# Editing a minibinder against a stress-response A/B barrel protein

The target was a stress-response A/B barrel domain-containing protein from Bacillales.

Target sequence: MKPTEATRHMRYEHMVFFKWKQNITRENESELVKELLCFKELIPGILDISAGHNITEEIDKIQGYTLGLRITFENQQALKGYAVHPVHQSFKEKIKGKYDNVLVMDYPIQN

Starting binder sequence: DDENMSPEERERKQKRILNAISFLAEQAKKIGDEELTKAFEELGKEVEEKPGELKRSTRKLRRLYARLMKNGFLNLLFN

The predicted pose of the binder on its target:
């Protein structure tokens, strides 16, 4: 199904929060952040990317999620391309079995 | 590279490419692939010396990344 004219250029946020198994160290997470930040140069259609450690003082709301990723995609086609891109798939394979849960949000940026 | 890119945009992209190269060169070094490590380092020098060729440099970066994945990069991150 083709996107409408209005949605062809709509930007999308892709947000991912990681709940790692206990054997994953802060140093492991720092390396993951560096790898995730490479995505902007390796995967087409990324307008902006950020990743980092969860530093909230709202400790009771962390619920084990210690690493966050945010990617702004230029349009829906870029988001769909990311889902199957070899760079992203390689990252998914690396972390397979290393997390207890991953939360994902994809939403169109409304203004 | 992109003739319409502003100087500020070019500088930001150059920095991101160099950061990616630096990280990936370290990964290549960790797996003991000296040829690939040198290839990333040479690309880094090219990016620093020829900032007008960032599109070509990005293509080279992606090819070197593919070689790194093939050579066992998947096993490094959690050692």
């Amino acid at each position: 199904m083709k996107p409408t004219e209005a949605t062809r250029h709509m930007r999308y946020e892709h947000m991912v929060f990681f709940k790692w198994k206990q054997n994953i160290t802060r140093e492991n997470e720092s390396e993951l952040v560096k790898e995730l930040l490479c995505f902007k140069e390796l995967i087409p259609g990324i307008l902006d990317i950020s990743a980092g450690h969860n530093i909230t003082e709202e400790i009771d709301k962390i619920q084990g999620y210690t690493l966050g990723l945010r990617i702004t995609f230029e349009n829906q086609q870029a988001l769909k391309g990311y889902a199957v891109h070899p760079v992203h798939q390689s990252f998914k394979e690396k972390i397979k079995g290393k997390y207890d849960n991953v939360l994902v949000m994809d939403y169109p940026i409304q203004n | 590279d992109d003739e319409n890119m502003s100087p500020e945009e070019r500088e930001r992209k150059q920095k991101r490419i160099l950061n990616a190269i630096s990280f990936l060169a370290e990964q290549a070094k960790k797996i003991g692939d000296e040829e690939l490590t040198k290839a990333f380092e040479e690309l880094g020098k090219e990016v620093e010396e020829k900032p007008g060729e960032l599109k070509r440099s990005t293509r080279k970066l992606r090819r070197l990344y593919a070689r790194l994945m093939k050579n066992g990069f998947l096993n490094l991150l959690f050692n």

All structures and binding changes described here were predicted by computation, not observed in experiments.

## 1. Q27->M

With Q27->M in the binder's first helix, the complex was predicted to be far less stable than with the starting design. The glutamine had only grazed the target's E31, and the methionine mutant could not be placed reliably on the target. So light a contact did not explain so large a loss, and the edit was dropped.

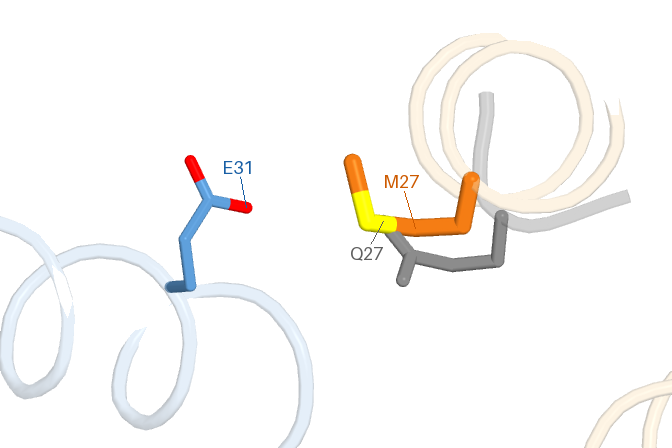
The Q27->M edit near target E31, with the old side chain in gray, the new one in orange and the target residue in blue. These views use one predicted model apiece and draw its polar contacts as dashes; only those that persist from model to model count as bonds in the text.

## 2. L74->A

In the model, L74->A made the binder stickier toward the target. The leucine, in the loop after the binder's third helix, had rested against target S90, whereas alanine only brushed target S90 and K94. A gain from lighter contact suggested that a bulky side chain fitted awkwardly here. This mutant became the best design so far.

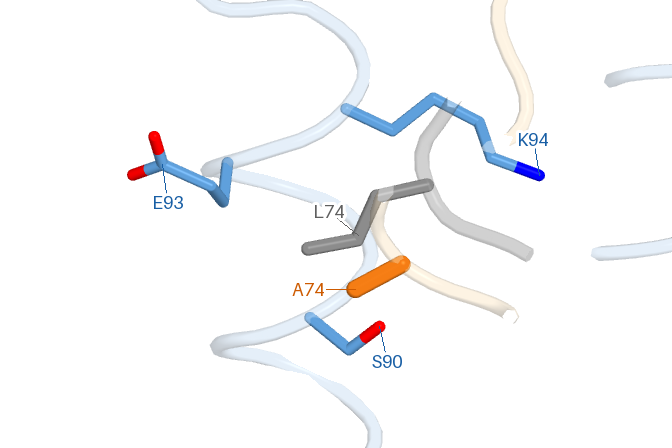
The L74->A edit with target S90, E93 and K94.

## 3. M69->L

The binder with M69->L was expected to bind about as avidly as the best design so far. At this position in the third helix, leucine lay against target S90 as methionine had, one nonpolar side chain standing in for another of similar size. Elsewhere, binder F23 lost touch with target C38. The edit was not kept.

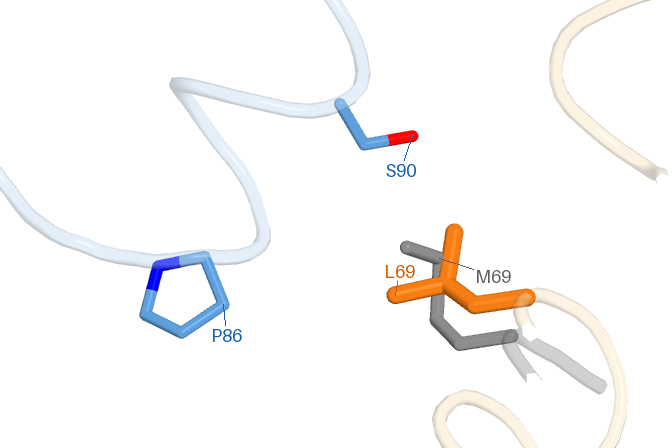
The M69->L edit with target P86 and S90.

## 4. M69->I

When the binder carried M69->I, its predicted affinity rose. Isoleucine also met target S90, but the surrounding contacts shifted. Binder A74 settled against target E93 and K94, and binder L77 gained a backbone hydrogen bond to target N28. Meanwhile, binder R16 and F23 lost close packing with target E41 and C38, respectively.

Unlike methionine and leucine, isoleucine branches right next to the backbone, a shape that may have seated the following loop better. The edit joined L74->A in the best design so far.

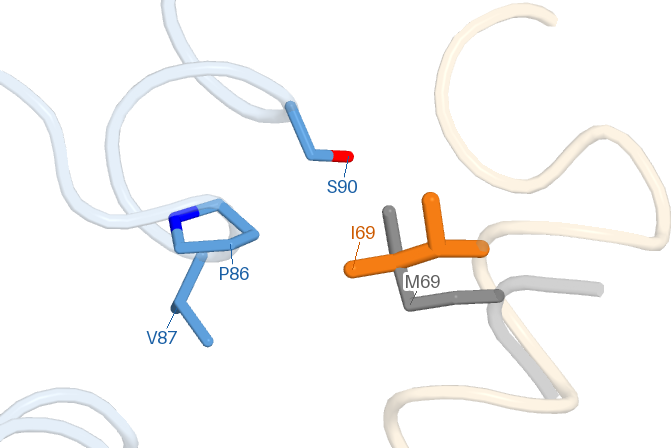
The M69->I edit with target P86, V87 and S90.

## 5. Q27->R

According to the structural model, Q27->R sharply decreased binding. Where glutamine had skimmed target E31 from the first helix, the positive arginine formed a salt bridge with it. However, binder A74 came away from target K94, and binder L77 lost both its packing and its backbone hydrogen bond with target N28. The new charge pair apparently could not make up for a loosened loop, and Q27 stayed.

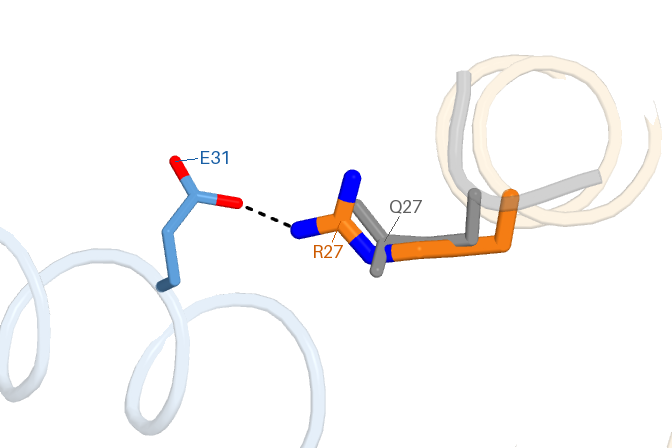
The Q27->R edit with target E31.

## 6. F73->Y

The F73->Y mutant came out behind the best design so far in predicted binding. Tyrosine preserved this loop residue's contact with target E35 and added a hydrogen bond to it, while binder R16 drew closer to target E41. Yet binder A74 again left target K94, and binder L77 gave up its packing and hydrogen bond with target N28. Accommodating the extra hydroxyl may have displaced the loop. The edit was discarded.

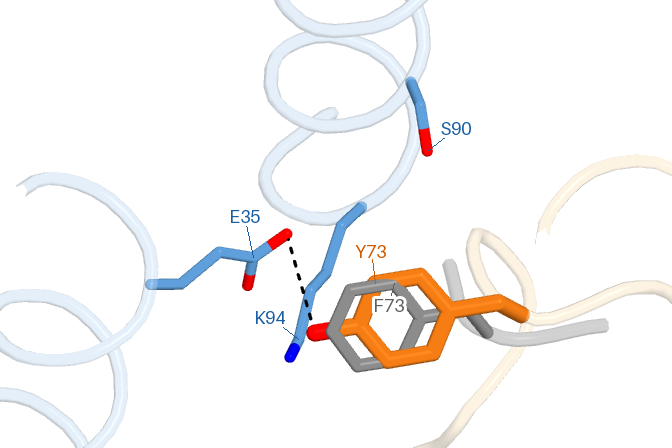
The F73->Y edit with target E35, S90 and K94.

## 7. K70->A

Once the binder acquired K70->A, the modelled complex was more stable. Neither lysine nor alanine at this third-helix position made lasting contact with the target, but binder F78 came to rest against target K94. The benefit was presumably indirect: alanine favors helices, and removing a positive charge may have eased the approach to the target's lysines. The best design so far now carried M69->I, K70->A and L74->A.

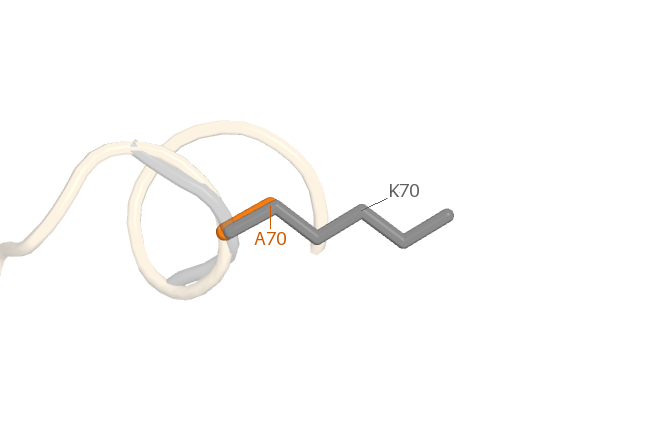
The K70->A edit, with no target residue near enough to be drawn.

## 8. I69->L

The edit I69->L left the binder much less sticky in the prediction. In the best design so far, isoleucine reached from the third helix to both V87 and S90 of the target, and leucine kept only S90. Binder K13, F23 and L24 also lost packing with target E41, E31 and C38, respectively, although binder R16 gained some with E41. Since the two side chains are isomers, shape probably mattered more than size. I69 was retained.

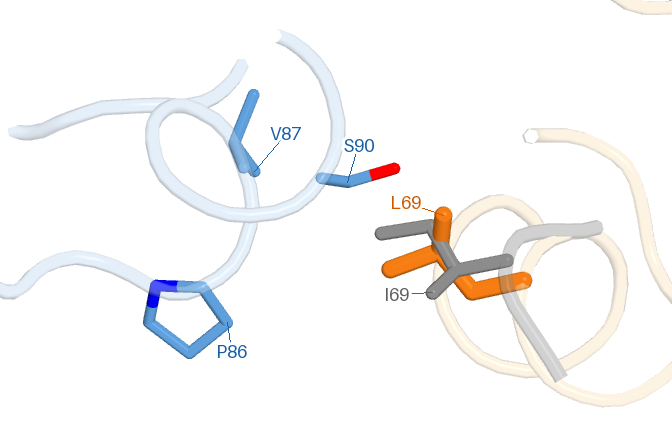
The I69->L edit with target P86, V87 and S90.

## 9. F23->D

The binder with F23->D was predicted to bind far less avidly than the best design so far. The phenylalanine, on the first helix, had spread across target E31, K34 and E35, and no trustworthy bound arrangement emerged for the mutant. Those target residues have charged tips but nonpolar stems that a ring can cover. Aspartate likely removed that cover while bringing negative charge toward the glutamates. The edit was rejected.

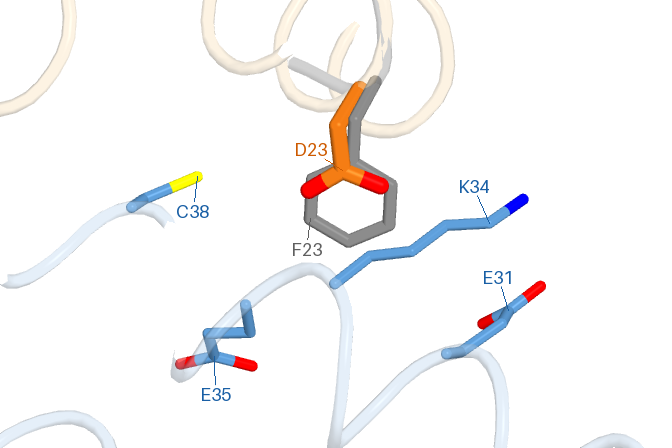
The F23->D mutant laid onto the earlier design's pose, with target E31, K34, E35 and C38.

## 10. Q27->R

When Q27->R was made again, now alongside K70->A, computed affinity fell steeply. Arginine once more turned a faint contact with target E31 into a salt bridge, and binder R16 moved against target E41. This time the losses lay in the first helix itself, where K13, F23 and L24 no longer nestled against target E41, E31 and C38, respectively. In both backgrounds, the bridge seemed to come at the expense of fit elsewhere. Glutamine was kept.

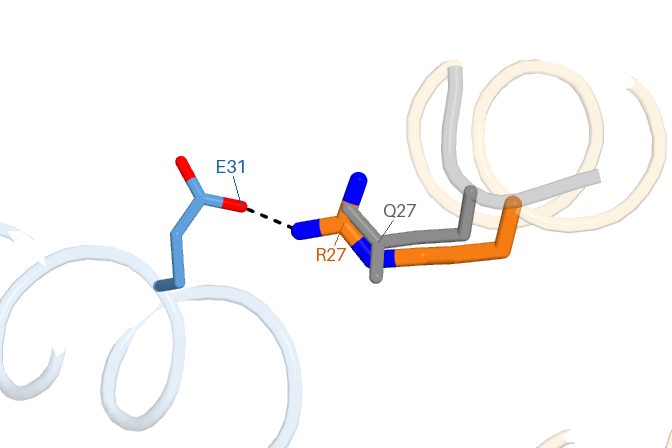
The Q27->R edit beside target E31.

## 11. N79->Q

In the structural model, N79->Q left binding essentially unaffected. This loop residue ended the binder chain and had no persistent contact with the target in either form. Glutamine offers the same amide as asparagine on a stem one carbon longer, so the chemistry hardly changed. The edit was not carried forward.

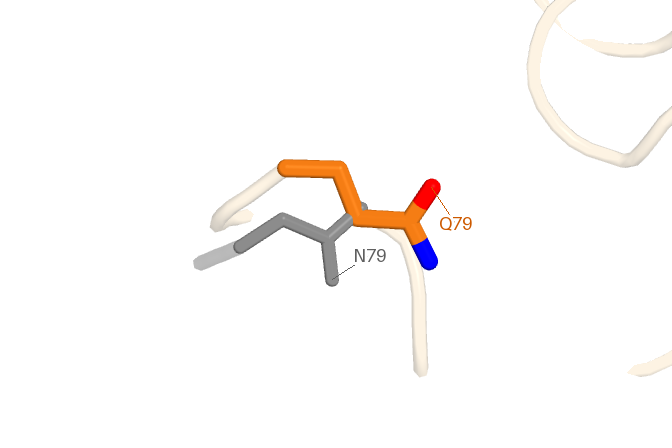
The N79->Q edit, with no target residue close enough to show.

## 12. K13->A

The K13->A mutant trailed the best design so far in computed binding. From the first helix, lysine had leaned on target E41 and formed a salt bridge with it, and the short, neutral alanine did neither. Binder I17, F23 and L24 also lost contact with target E41, E31 and C38, respectively, suggesting that the lysine helped hold the helix in place. K13 stayed.

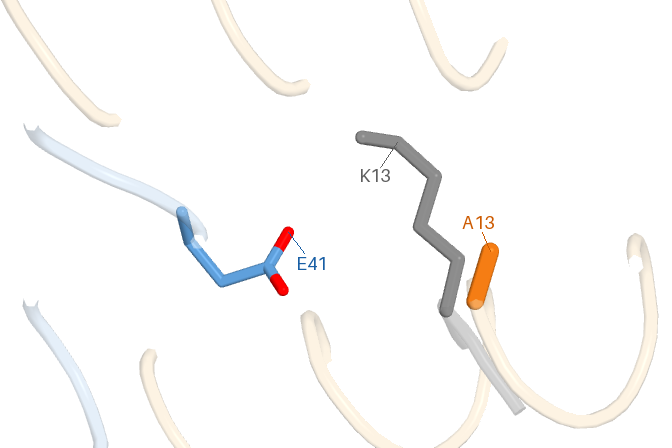
The K13->A edit with target E41.

## 13. A74->E

With A74->E in the binder's loop, the complex was predicted to be much less stable. Alanine had fitted against target E93 and K94, but glutamate touched only K94, without a salt bridge. Binder L24 lost target C38, while binder R16 gained packing with target E41. As with the original leucine, the larger side chain may have been crowded, and repulsion from target E93 could have added to the cost. Alanine remained.

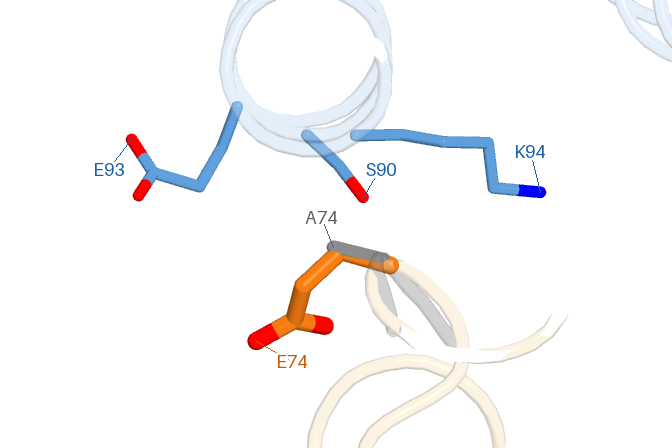
The A74->E edit with target S90, E93 and K94.

## 14. L24->F

As modelled, L24->F rendered the binder far less sticky toward the target. Leucine, on the first helix, had sat against target C38, and phenylalanine touched both C38 and target L42. The contacts alone did not explain the loss, though the rigid ring may have been too bulky for the space between the helices. The edit was set aside.

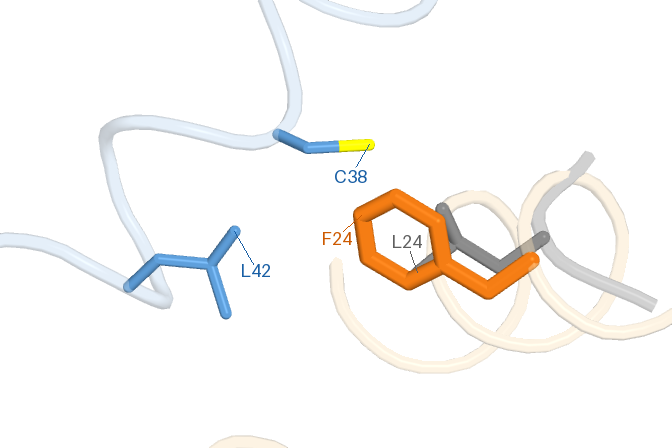
The L24->F edit with target C38 and L42.

## 15. F23->I

The binder with F23->I was expected to bind much less avidly than the best design so far. The first helix lost the ring that had covered target E31, K34 and E35, and the mutant's position on the target was uncertain. Because nonpolar isoleucine fared badly just as aspartate had, the site probably depended on a broad, flat side chain and not merely a greasy one. F23 was retained.

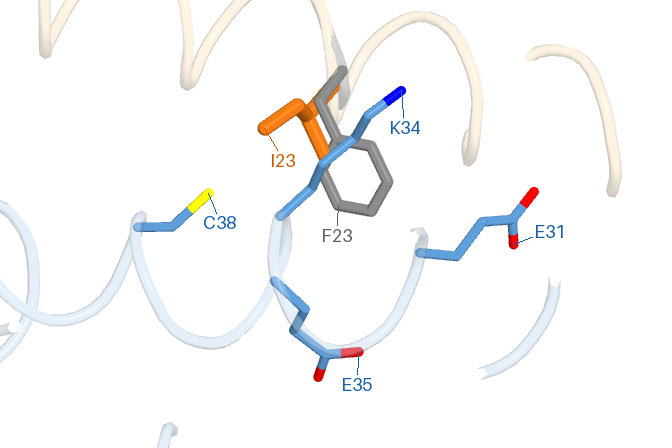
The F23->I mutant overlaid on the earlier design's pose, with target E31, K34, E35 and C38.

## 16. L77->Y

When the binder carried L77->Y, its predicted affinity dropped greatly. This loop leucine had tucked among target N28, L32 and K94, and tyrosine held on to L32 and K94 but not N28. Binder K13 and L24 lost packing with target E41 and C38, respectively, while binder R16 gained it with E41. The larger side chain may have shifted the whole binder. The edit was dropped.

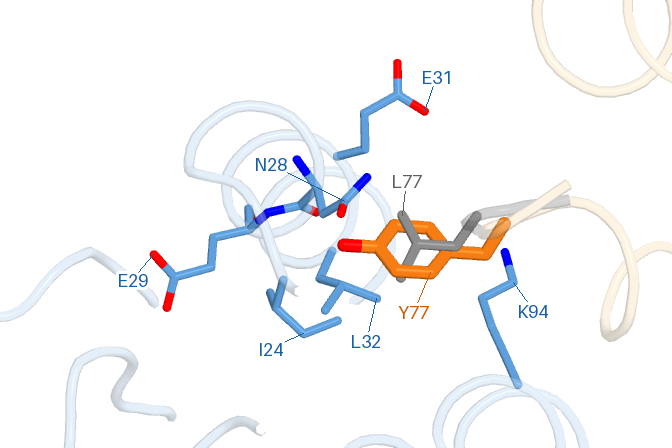
The L77->Y edit with target I24, N28, E29, E31, L32 and K94.

## 17. L77->K

According to the model, L77->K decreased binding. Lysine kept none of the loop leucine's steady contacts with target N28, L32 and K94, plausibly because a positive charge suited neither nonpolar L32 nor positive K94. Binder F73 picked up contact with target K94, which may have softened the loss. Leucine stayed.

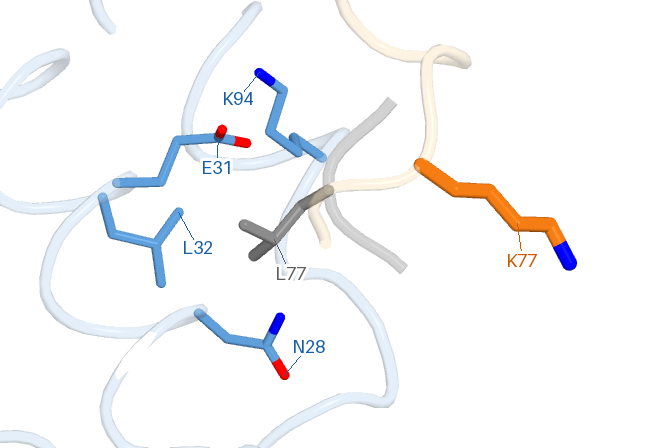
The L77->K edit with target N28, E31, L32 and K94.

## 18. L77->I

The L77->I mutant finished far behind the best design so far in predicted binding. Despite matching leucine in size, isoleucine did not hold target N28, L32 or K94, and binder A74, in the same loop, also slipped off K94. Together with the tyrosine and lysine mutants, this suggested that the site needed leucine's particular nonpolar shape, with its branch farther from the backbone. The edit was not kept.

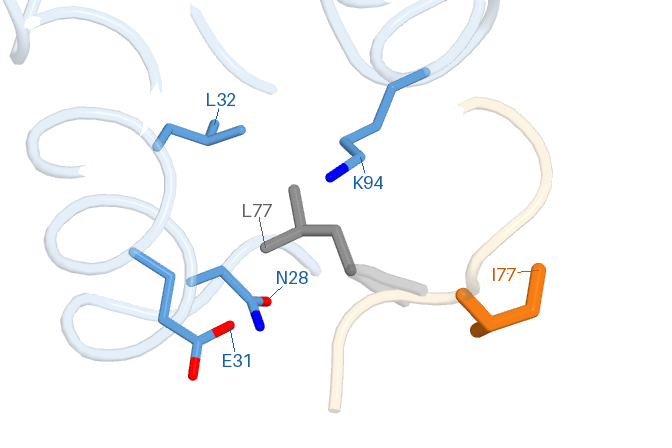
The L77->I edit with target N28, E31, L32 and K94.

## The final design

The best design overall combined M69->I, K70->A and L74->A. It was predicted to bind far better than the starting design, and its interface was modelled with confidence.

Final binder sequence: DDENMSPEERERKQKRILNAISFLAEQAKKIGDEELTKAFEELGKEVEEKPGELKRSTRKLRRLYARLIANGFANLLFN

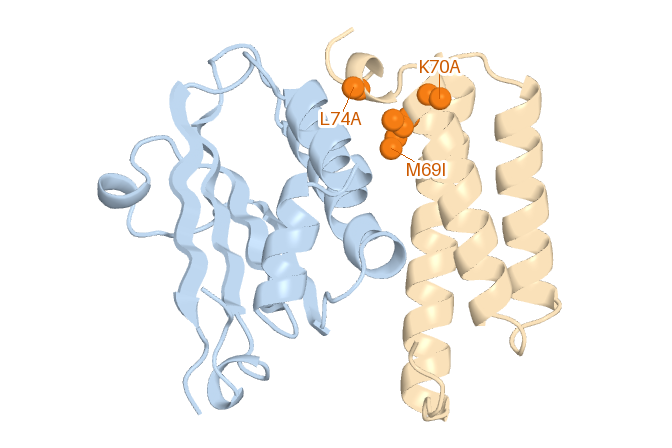
The whole final complex, with the target in pale blue, the binder in pale orange and the side chains that differ from the start as orange spheres.

## What this target wanted from a binder

On the binder's first helix, the predictions favored a positive K13 paired with target E41, an aromatic F23 across target E31, K34 and E35, and a moderately sized, nonpolar L24 against target C38. Glutamine was preferred to methionine or arginine at position 27, despite its faint contact. Binder R16 and K30 formed salt bridges with target E41 and E31, respectively, and binder L61, R62 and Y65 gathered around target L42, but none of these was edited, so their importance went untested.

On the binder's third helix and final loop, the predictions favored an exact fit: isoleucine at 69 against target V87 and S90, phenylalanine at 73 against target E35, a small alanine at 74 beside target E93 and K94, and leucine at 77 among target N28, L32 and K94. The unedited binder F78 extended this patch to target I24 and K98. Alanine did better than lysine at binder position 70 without any steady contact of its own.

The changes to avoid in the binder were removing the lysine at 13 or the ring at 23, adding bulk at 24, 74 or 77, placing glutamate at 74 or lysine at 77, and treating leucine and isoleucine as interchangeable. A new salt bridge or hydrogen bond to target E31 or E35 did not improve predicted binding when packing elsewhere was lost along with it.